How does an antibody grip a surface that mixes oily side chains with charged ones? Our target, a DUF4177 domain-containing protein from Rhodobacterales, poses that problem. It offers a helix bearing leucine, methionine and isoleucines, interrupted by a glutamate and bordered by lysine and arginine. Covering hydrocarbon generally pays, while taking water from a charge costs something unless a partner replaces it.

Here is the target: MSTWEYKVVPAPKKGTKVRGIKGPEERFAHTLETLMNEMGIIGWEFQRVEILPSLERSGLTGTTTEWRNILVFRRPRTEKN

And here is the starting antibody Fv: VH: QVQLQQSDAELVKPGASVKISCKASGYGLTYYAIHWVKQKPEQGLEWIGYIMLVIDEIKYNEKFKGKATLTADKSSSTAYMQLNSLTSEDSAVYFCKMGAQSYWGQGTTLTVSS VL: DIVMTQSQKFMSTSLGNRVSVTCKASQNVGNRLAWFQQKPGQSPKTLIYSASIRNSGVPDRFTGSGSGTDFTLTINNVQSEDLAEYFCQQYYGGTVTFGGGTKLEIK

Computed backbone of the complex, before any changes:
């Protein structure tokens, strides 16, 4: 029985400019679709989106909580690789 | 639309190294896996590896570890493949491929000749 | 390594006919299978991905079928521009291997 490996990817924050796609909403959707299809072709299966808190440094001594949108992918682990 | 322009054909001597480039126009490289593929005359296609910047991942076919080194420069939208310690067996056409569905470069012919 | 086998190196047919190119994987690859077309002197072009999904701009006379280990590219109503070599490719588990290719000739 194989096990899974996981990859966590920060969600894109904005769409990439693409010829023929002009709206920010459409560009963002295209960027997400590109990422998902590209992950798929190299063997990663999309699982879910999560929003998780992350403590980040703010200035020299402070911290803030950043809420990170992430994409979770998985693929079969190959034991001999 | 994405277009991939590869560097010009190379004629080199055995033992040398070469660096083949693949420049994307229209898109940055961050979210694409960039694959490299070898094709010798009258032979099939042989996968070398990929680089994907957004996940910081480089994966090689075991046959090409030590032979090929994959890098990319996000600011110039250019991926690179360096081939080391060249022999006549490395003479082939090399393609880069970007995108899940159909963006292939035009190919770069490498000839390794004594 | 996952070995992809295209047992037919050459196929010959006539315009309008139906042909099937086969591809066998040495182990289960699910639907992680693509088909490419390469015309003489040109770069490869993706026809099918995920075993059965046609790439944008590919005529509907090209169909992909199968899953697991046995896959088929079917070309209905063969046209003169279909003169090419056809390769399968697996991308299961982050590795990539290609079949040896099948050259289609049109009489």

Every structure is modelled, and each effect on binding is judged from a computer's assessment of the interface, with nothing measured. Numbering runs sequentially along each chain rather than by an antibody scheme. Antibody residues carry VH or VL; the others belong to the target.

At the outset, VH Tyr31 lies against Pro12, Thr31 and Leu35, VH Ala33 hydrogen-bonds through its backbone to Glu38, and VH Glu57 forms a salt bridge with Arg75. We compare each mutant with the incumbent, the best design so far.

We begin with VH A33L + M52Y + VL G94R, which is computed to be favorable. In CDR-H1, VH Leu33 keeps the backbone bond and adds side-chain contact with Glu38, Ile41 and Ile42. In CDR-H2, VH Tyr52 covers Glu38 and Met39 as methionine did, but also reaches Ile42 and hydrogen-bonds to the Leu35 backbone. VL Arg94 gives up glycine's backbone bond to Ile42 and lies against Arg75, despite their like charges. Fuller coverage of the helix plausibly outweighs that cost, though we cannot divide the credit. This mutant becomes the incumbent.

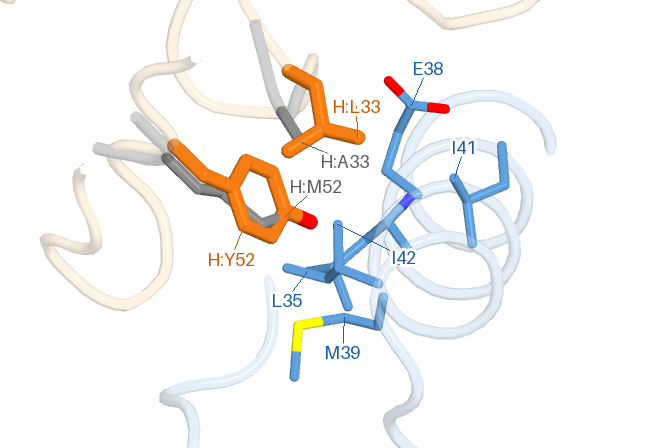
VH M52Y + A33L beside Leu35, Glu38, Met39, Ile41 and Ile42, with old side chains gray, new ones orange and target residues blue. Here and below, any dashes link polar atoms that lie close in one sampled model; the text counts only contacts that most of the models share.

The mutant VH L33I + I55L + Q101I is computed to be unfavorable. VH Ile33 no longer reaches Ile41, and VH Leu55 keeps Lys7 and Met39 but loses Trp44. VH position 101 makes no lasting contact either way. The Arg75 salt bridge and the bond to the Leu35 backbone also disappear. Swapping leucine and isoleucine only moves a branch, so shape seems to matter here. The incumbent stays.

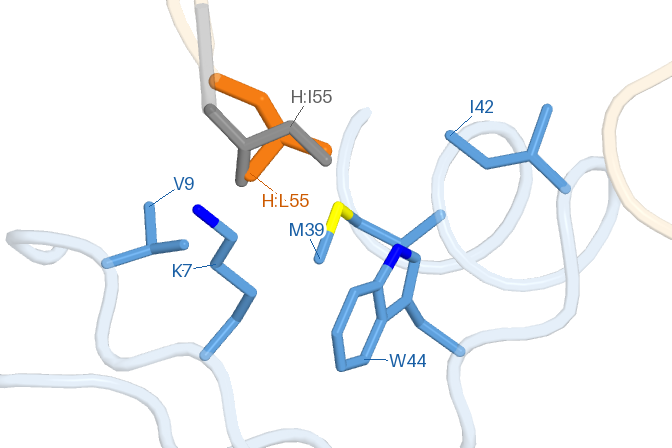
VH I55L amid Lys7, Val9, Met39, Ile42 and Trp44.

For VH G28D + A100L + VL G30N, the change is computed to be favorable. VH Asp28 meets Thr16, where glycine had no steady partner. In CDR-H3, alanine only grazed Glu38 and Ile41, whereas VH Leu100 rests against Ile41, a natural hydrophobic match. VL position 30 stays off the target. Either new contact could account for the gain, and all three replacements are carried forward.

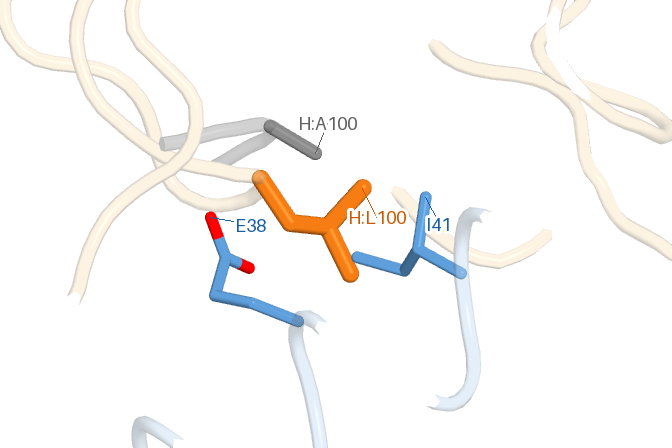
VH A100L near Glu38 and Ile41.

Next, VH Y31S + Y32A + Y52F is computed to be strongly unfavorable. The model cannot place this antibody reliably, so we have only the old contacts to go on. VH Tyr31 spanned Pro12, Thr16, Thr31 and Leu35, VH Tyr32 covered Thr34, and VH Tyr52 bonded to the Leu35 backbone. Removing two rings and a hydroxyl probably strips away too much interface at once.

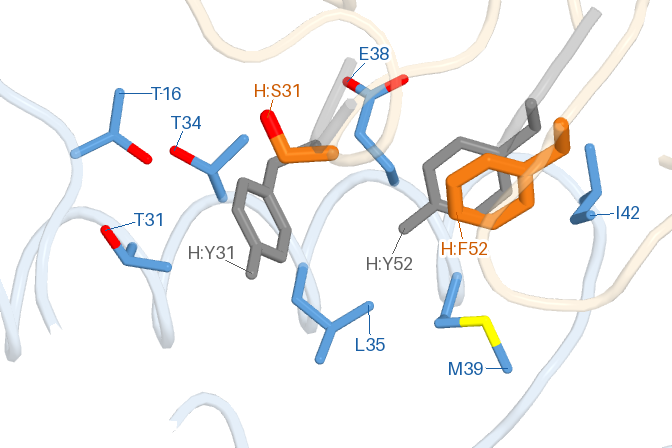
VH Y52F + Y31S with Thr16, Thr31, Leu35, Glu38 and Met39.

The pair VH Y32L + L33V is computed to be unfavorable by a wide margin. VH Leu32 merely brushes Thr34 and Glu38, where tyrosine sat against Thr34. VH Val33 keeps the backbone bond but falls short of Ile41. VH Tyr27 picks up His30 and Thr34, while VL Arg94 loses Ile42. The smaller side chains appear to leave the helix less well covered.

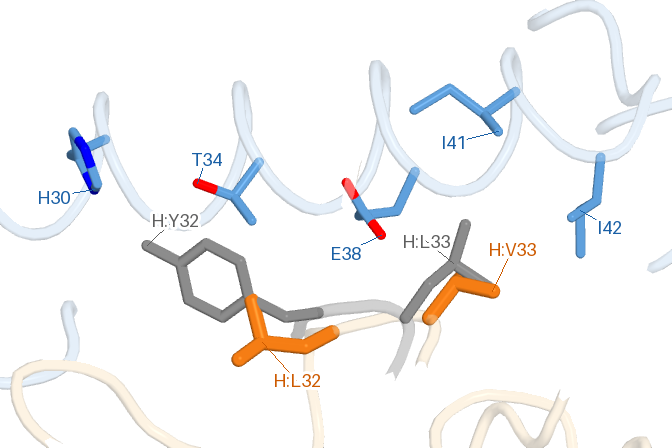
VH L33V + Y32L near Thr34, Glu38, Ile41 and Ile42.

With VH Y31P + Y52F + V54P, the result is computed to be unfavorable. VH Pro31 touches only Thr34, abandoning the tyrosine's broad patch. VH Phe52 retains Glu38, Met39 and Ile42 but has no hydroxyl for the Leu35 backbone. VH Pro54 keeps Leu35 and loses Val9. Each replacement gives something up, and proline may also constrain the loops.

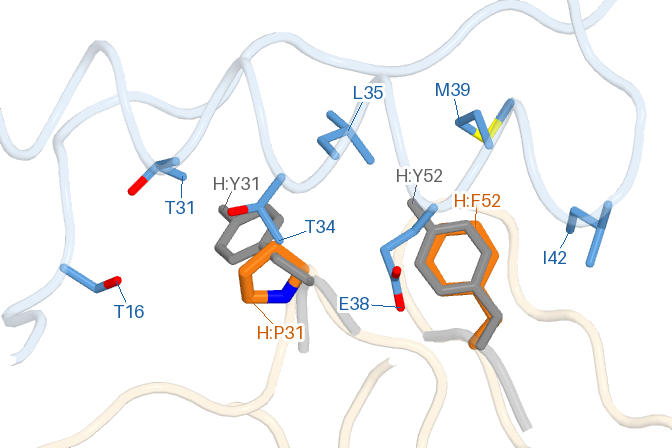
VH Y31P + Y52F alongside Thr31, Thr34, Leu35, Glu38 and Met39.

VH G26E + Y27S + L33F is computed to be markedly unfavorable. VH position 26 loses its backbone bond to Arg19, and VH Ser27 only skims Lys17, where tyrosine leaned on Val18. VH Phe33 misses Ile41 despite its size, while VH Tyr50 and VH Tyr52 both lose Ile42. The ring may crowd its neighbors, although the loosened hold on the target's loop could matter as much.

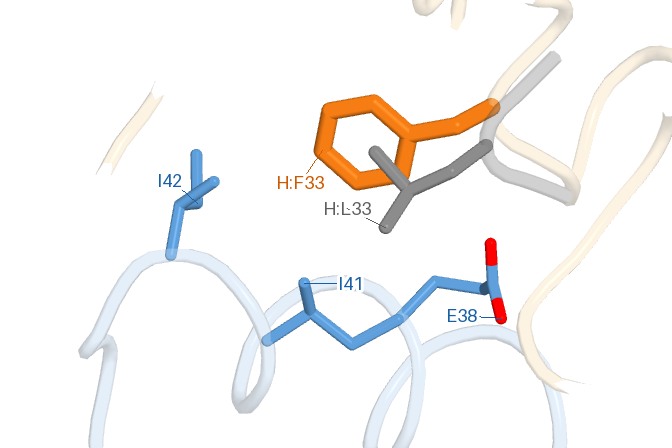
VH L33F beside Glu38, Ile41 and Ile42.

Now take VH Y32R + Y50E + VL R94Y, computed to be strongly unfavorable. No dependable bound arrangement emerges. Previously, VH Tyr32 covered Thr34, VH Tyr50 lay against Ile42, and VL Arg94 touched Ile42 and Arg75. Putting charges where rings covered uncharged residues is a plausible cause, and removing the arginine pairing does not rescue the combination.

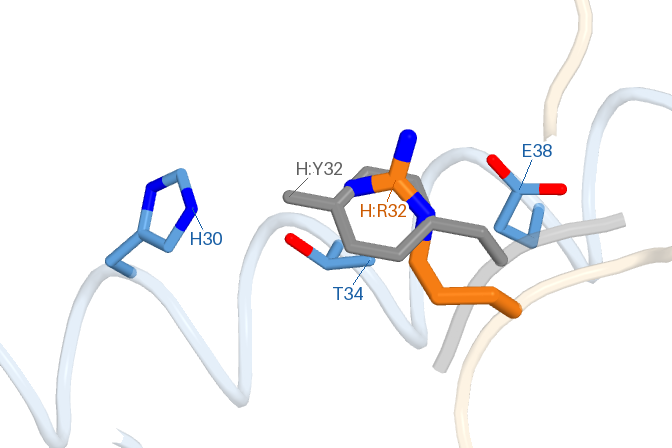
VH Y32R near His30, Thr34 and Glu38.

The combination VH I34V + V54L is computed to be favorable. VH position 34 has no steady target contact before or after, and VH Leu54 meets Val9 and Leu35, just as valine did. The longer side chain may fill that hydrophobic space more snugly, but the unchanged partners cannot confirm it. Both replacements join the incumbent.

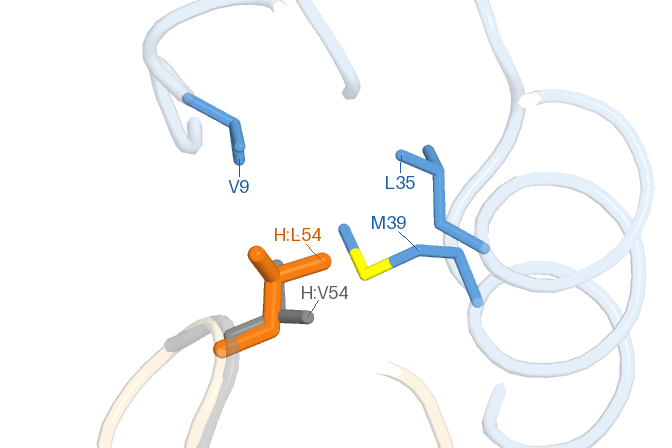
VH V54L with Val9, Leu35 and Met39.

In VL, N31T + S52T + I53T is computed to be essentially neutral. None of these CDR-L1 and CDR-L2 positions engages the target with either side chain, which fits the result. We keep the incumbent.

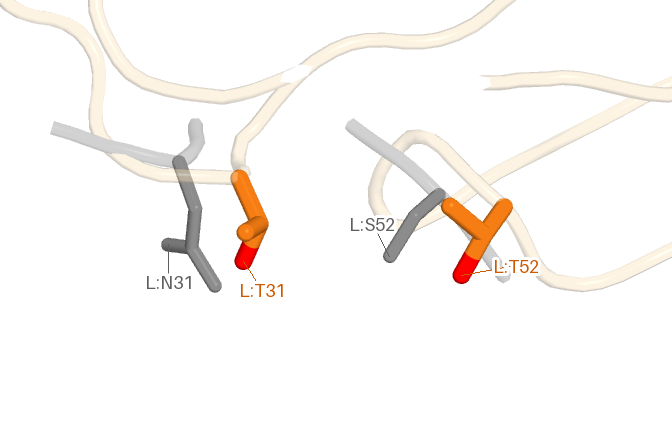
VL N31T + S52T, with no target residue close enough to draw.

Then comes VH L53A + S102G + VL V96N, computed to be favorable. None of these positions holds the target before or after, and VH Tyr52 even loses Ile42. The contacts do not explain the gain; an effect on loop shape is only a guess. This is our new incumbent.

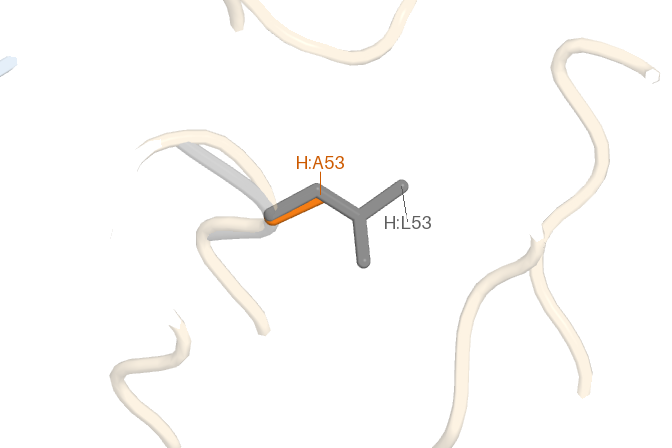
VH L53A, with no target residue within drawing range.

VH Y31Q + L33Y is computed to be heavily unfavorable. VH Gln31 hydrogen-bonds to Thr16 and Thr31 but surrenders Pro12 and Leu35. VH Tyr33 gains Met39 and loses Ile41. The antibody shifts, making some new contacts while VH Asp28 leaves Thr16, VH Tyr50 leaves Ile42 and VH Tyr52 leaves Met39. The added hydrogen bonds apparently cannot repay the disturbed hydrophobic fit.

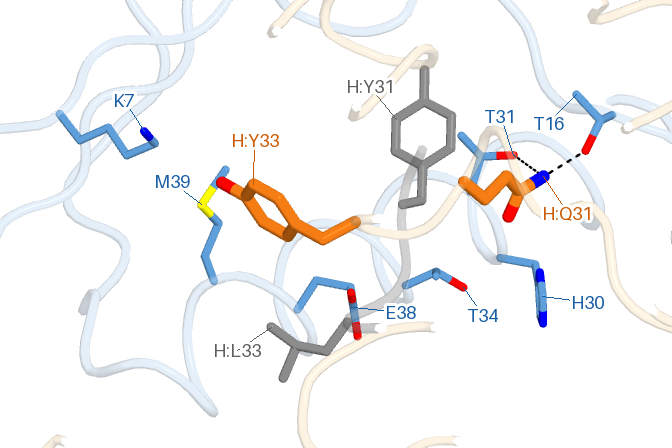
VH Y31Q + L33Y among Thr16, Thr31, Glu38 and Met39.

For VH G26M + Y32W + E57W, the outcome is computed to be sharply unfavorable. VH Met26 gains contact with Arg19, and VH Trp32 still covers Thr34. VH Trp57 lies against Arg75, but glutamate's salt bridge there and its hydrogen bond to Trp44 are gone. VH Ile55 also loses Trp44, and VL Arg94 loses Ile42. Removing the charge partner of Arg75 is a likely contributor.

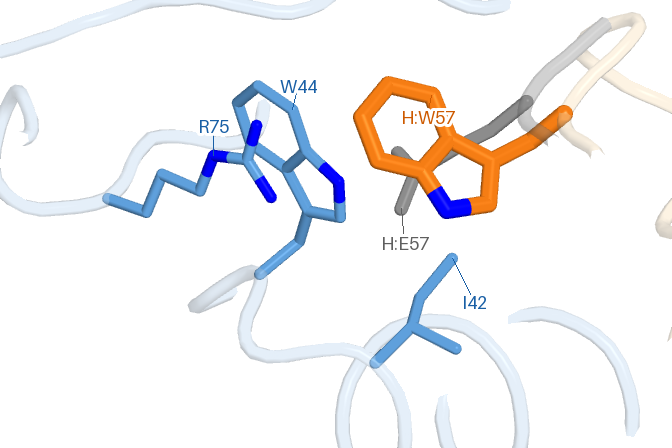
VH E57W next to Ile42, Trp44 and Arg75.

The mutant VH Y27F + L33R + Y50D is computed to be very unfavorable, and its position on the target is uncertain. VH Tyr27 had only a glancing hold on the loop from Lys17 to Arg19, but VH Leu33 and VH Tyr50 both covered Ile42. Arginine might seem a good partner for Glu38, yet placing charges against the isoleucines probably carries a steep cost in lost hydration.

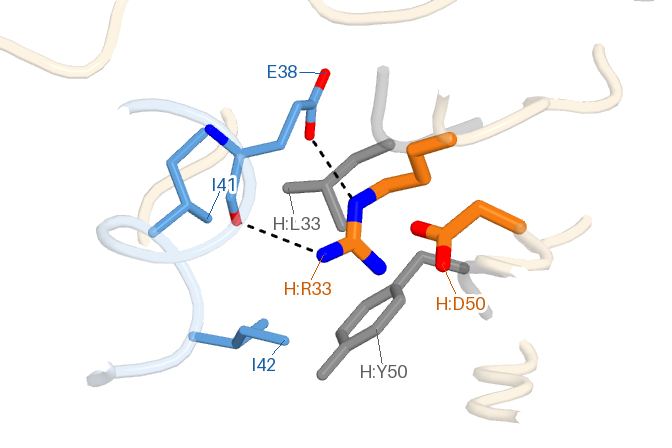
VH L33R + Y50D facing Glu38, Ile41 and Ile42.

VH G26W + Y32H is computed to be about neutral. VH Trp26 only brushes Lys17, remaining as peripheral as glycine was. VH His32 preserves the Thr34 contact and adds a hydrogen bond to Glu38. A smaller, polar ring thus seems tolerated, without a net gain for this pair, and the incumbent stands.

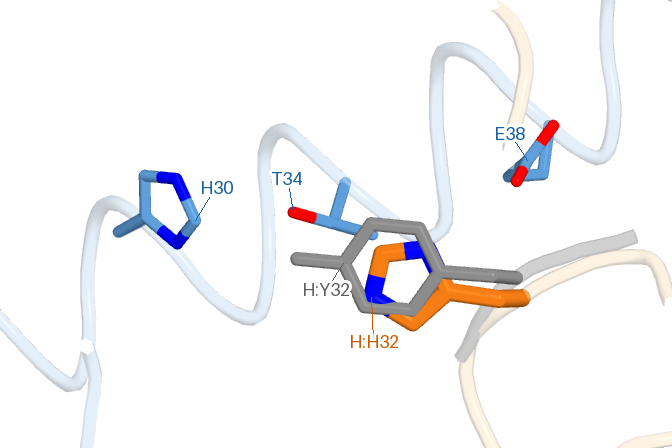
VH Y32H near His30, Thr34 and Glu38.

The best design therefore carries VH G28D + A33L + I34V + M52Y + L53A + V54L + A100L + S102G and VL G30N + G94R + V96N. Its interface is modelled with confidence, and its predicted binding is far better than at the start.

Here is its sequence: VH: QVQLQQSDAELVKPGASVKISCKASGYDLTYYLVHWVKQKPEQGLEWIGYIYALIDEIKYNEKFKGKATLTADKSSSTAYMQLNSLTSEDSAVYFCKMGLQGYWGQGTTLTVSS VL: DIVMTQSQKFMSTSLGNRVSVTCKASQNVNNRLAWFQQKPGQSPKTLIYSASIRNSGVPDRFTGSGSGTDFTLTINNVQSEDLAEYFCQQYYGRTNTFGGGTKLEIK

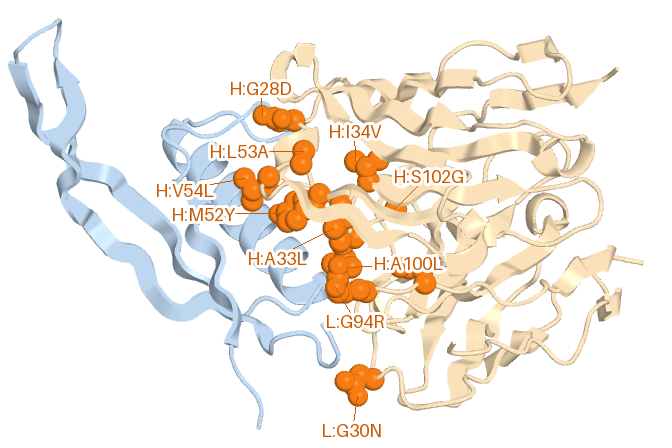
The whole final complex, with the target pale blue, the antibody pale orange and side chains that differ from the start as orange spheres.

So what does this target want? Remembering that the replacements always came in groups, the predictions favor close hydrophobic coverage of its helix. That means leucine at VH 33 and VH 100 for Ile41, tyrosine at VH 50 for Ile42, and tyrosine at VH 52 over Glu38 and Met39. They favor a broad tyrosine ring at VH 31, tyrosine or perhaps histidine at VH 32, leucine at VH 54 for Val9 and Leu35, and isoleucine at VH 55 for Lys7, Met39 and Trp44.

The polar groups find partners too. The VH 33 and VH 100 backbones bond to Glu38, VL Arg32 bonds to the Ile41 backbone, and VH Glu57 pairs with Arg75. The predictions argue against removing that acid, giving up the ring at VH 31, or putting charges against the isoleucines. At VH 33, they discourage both rings and beta-branched side chains: among the residues modelled in place there, only leucine reaches Ile41.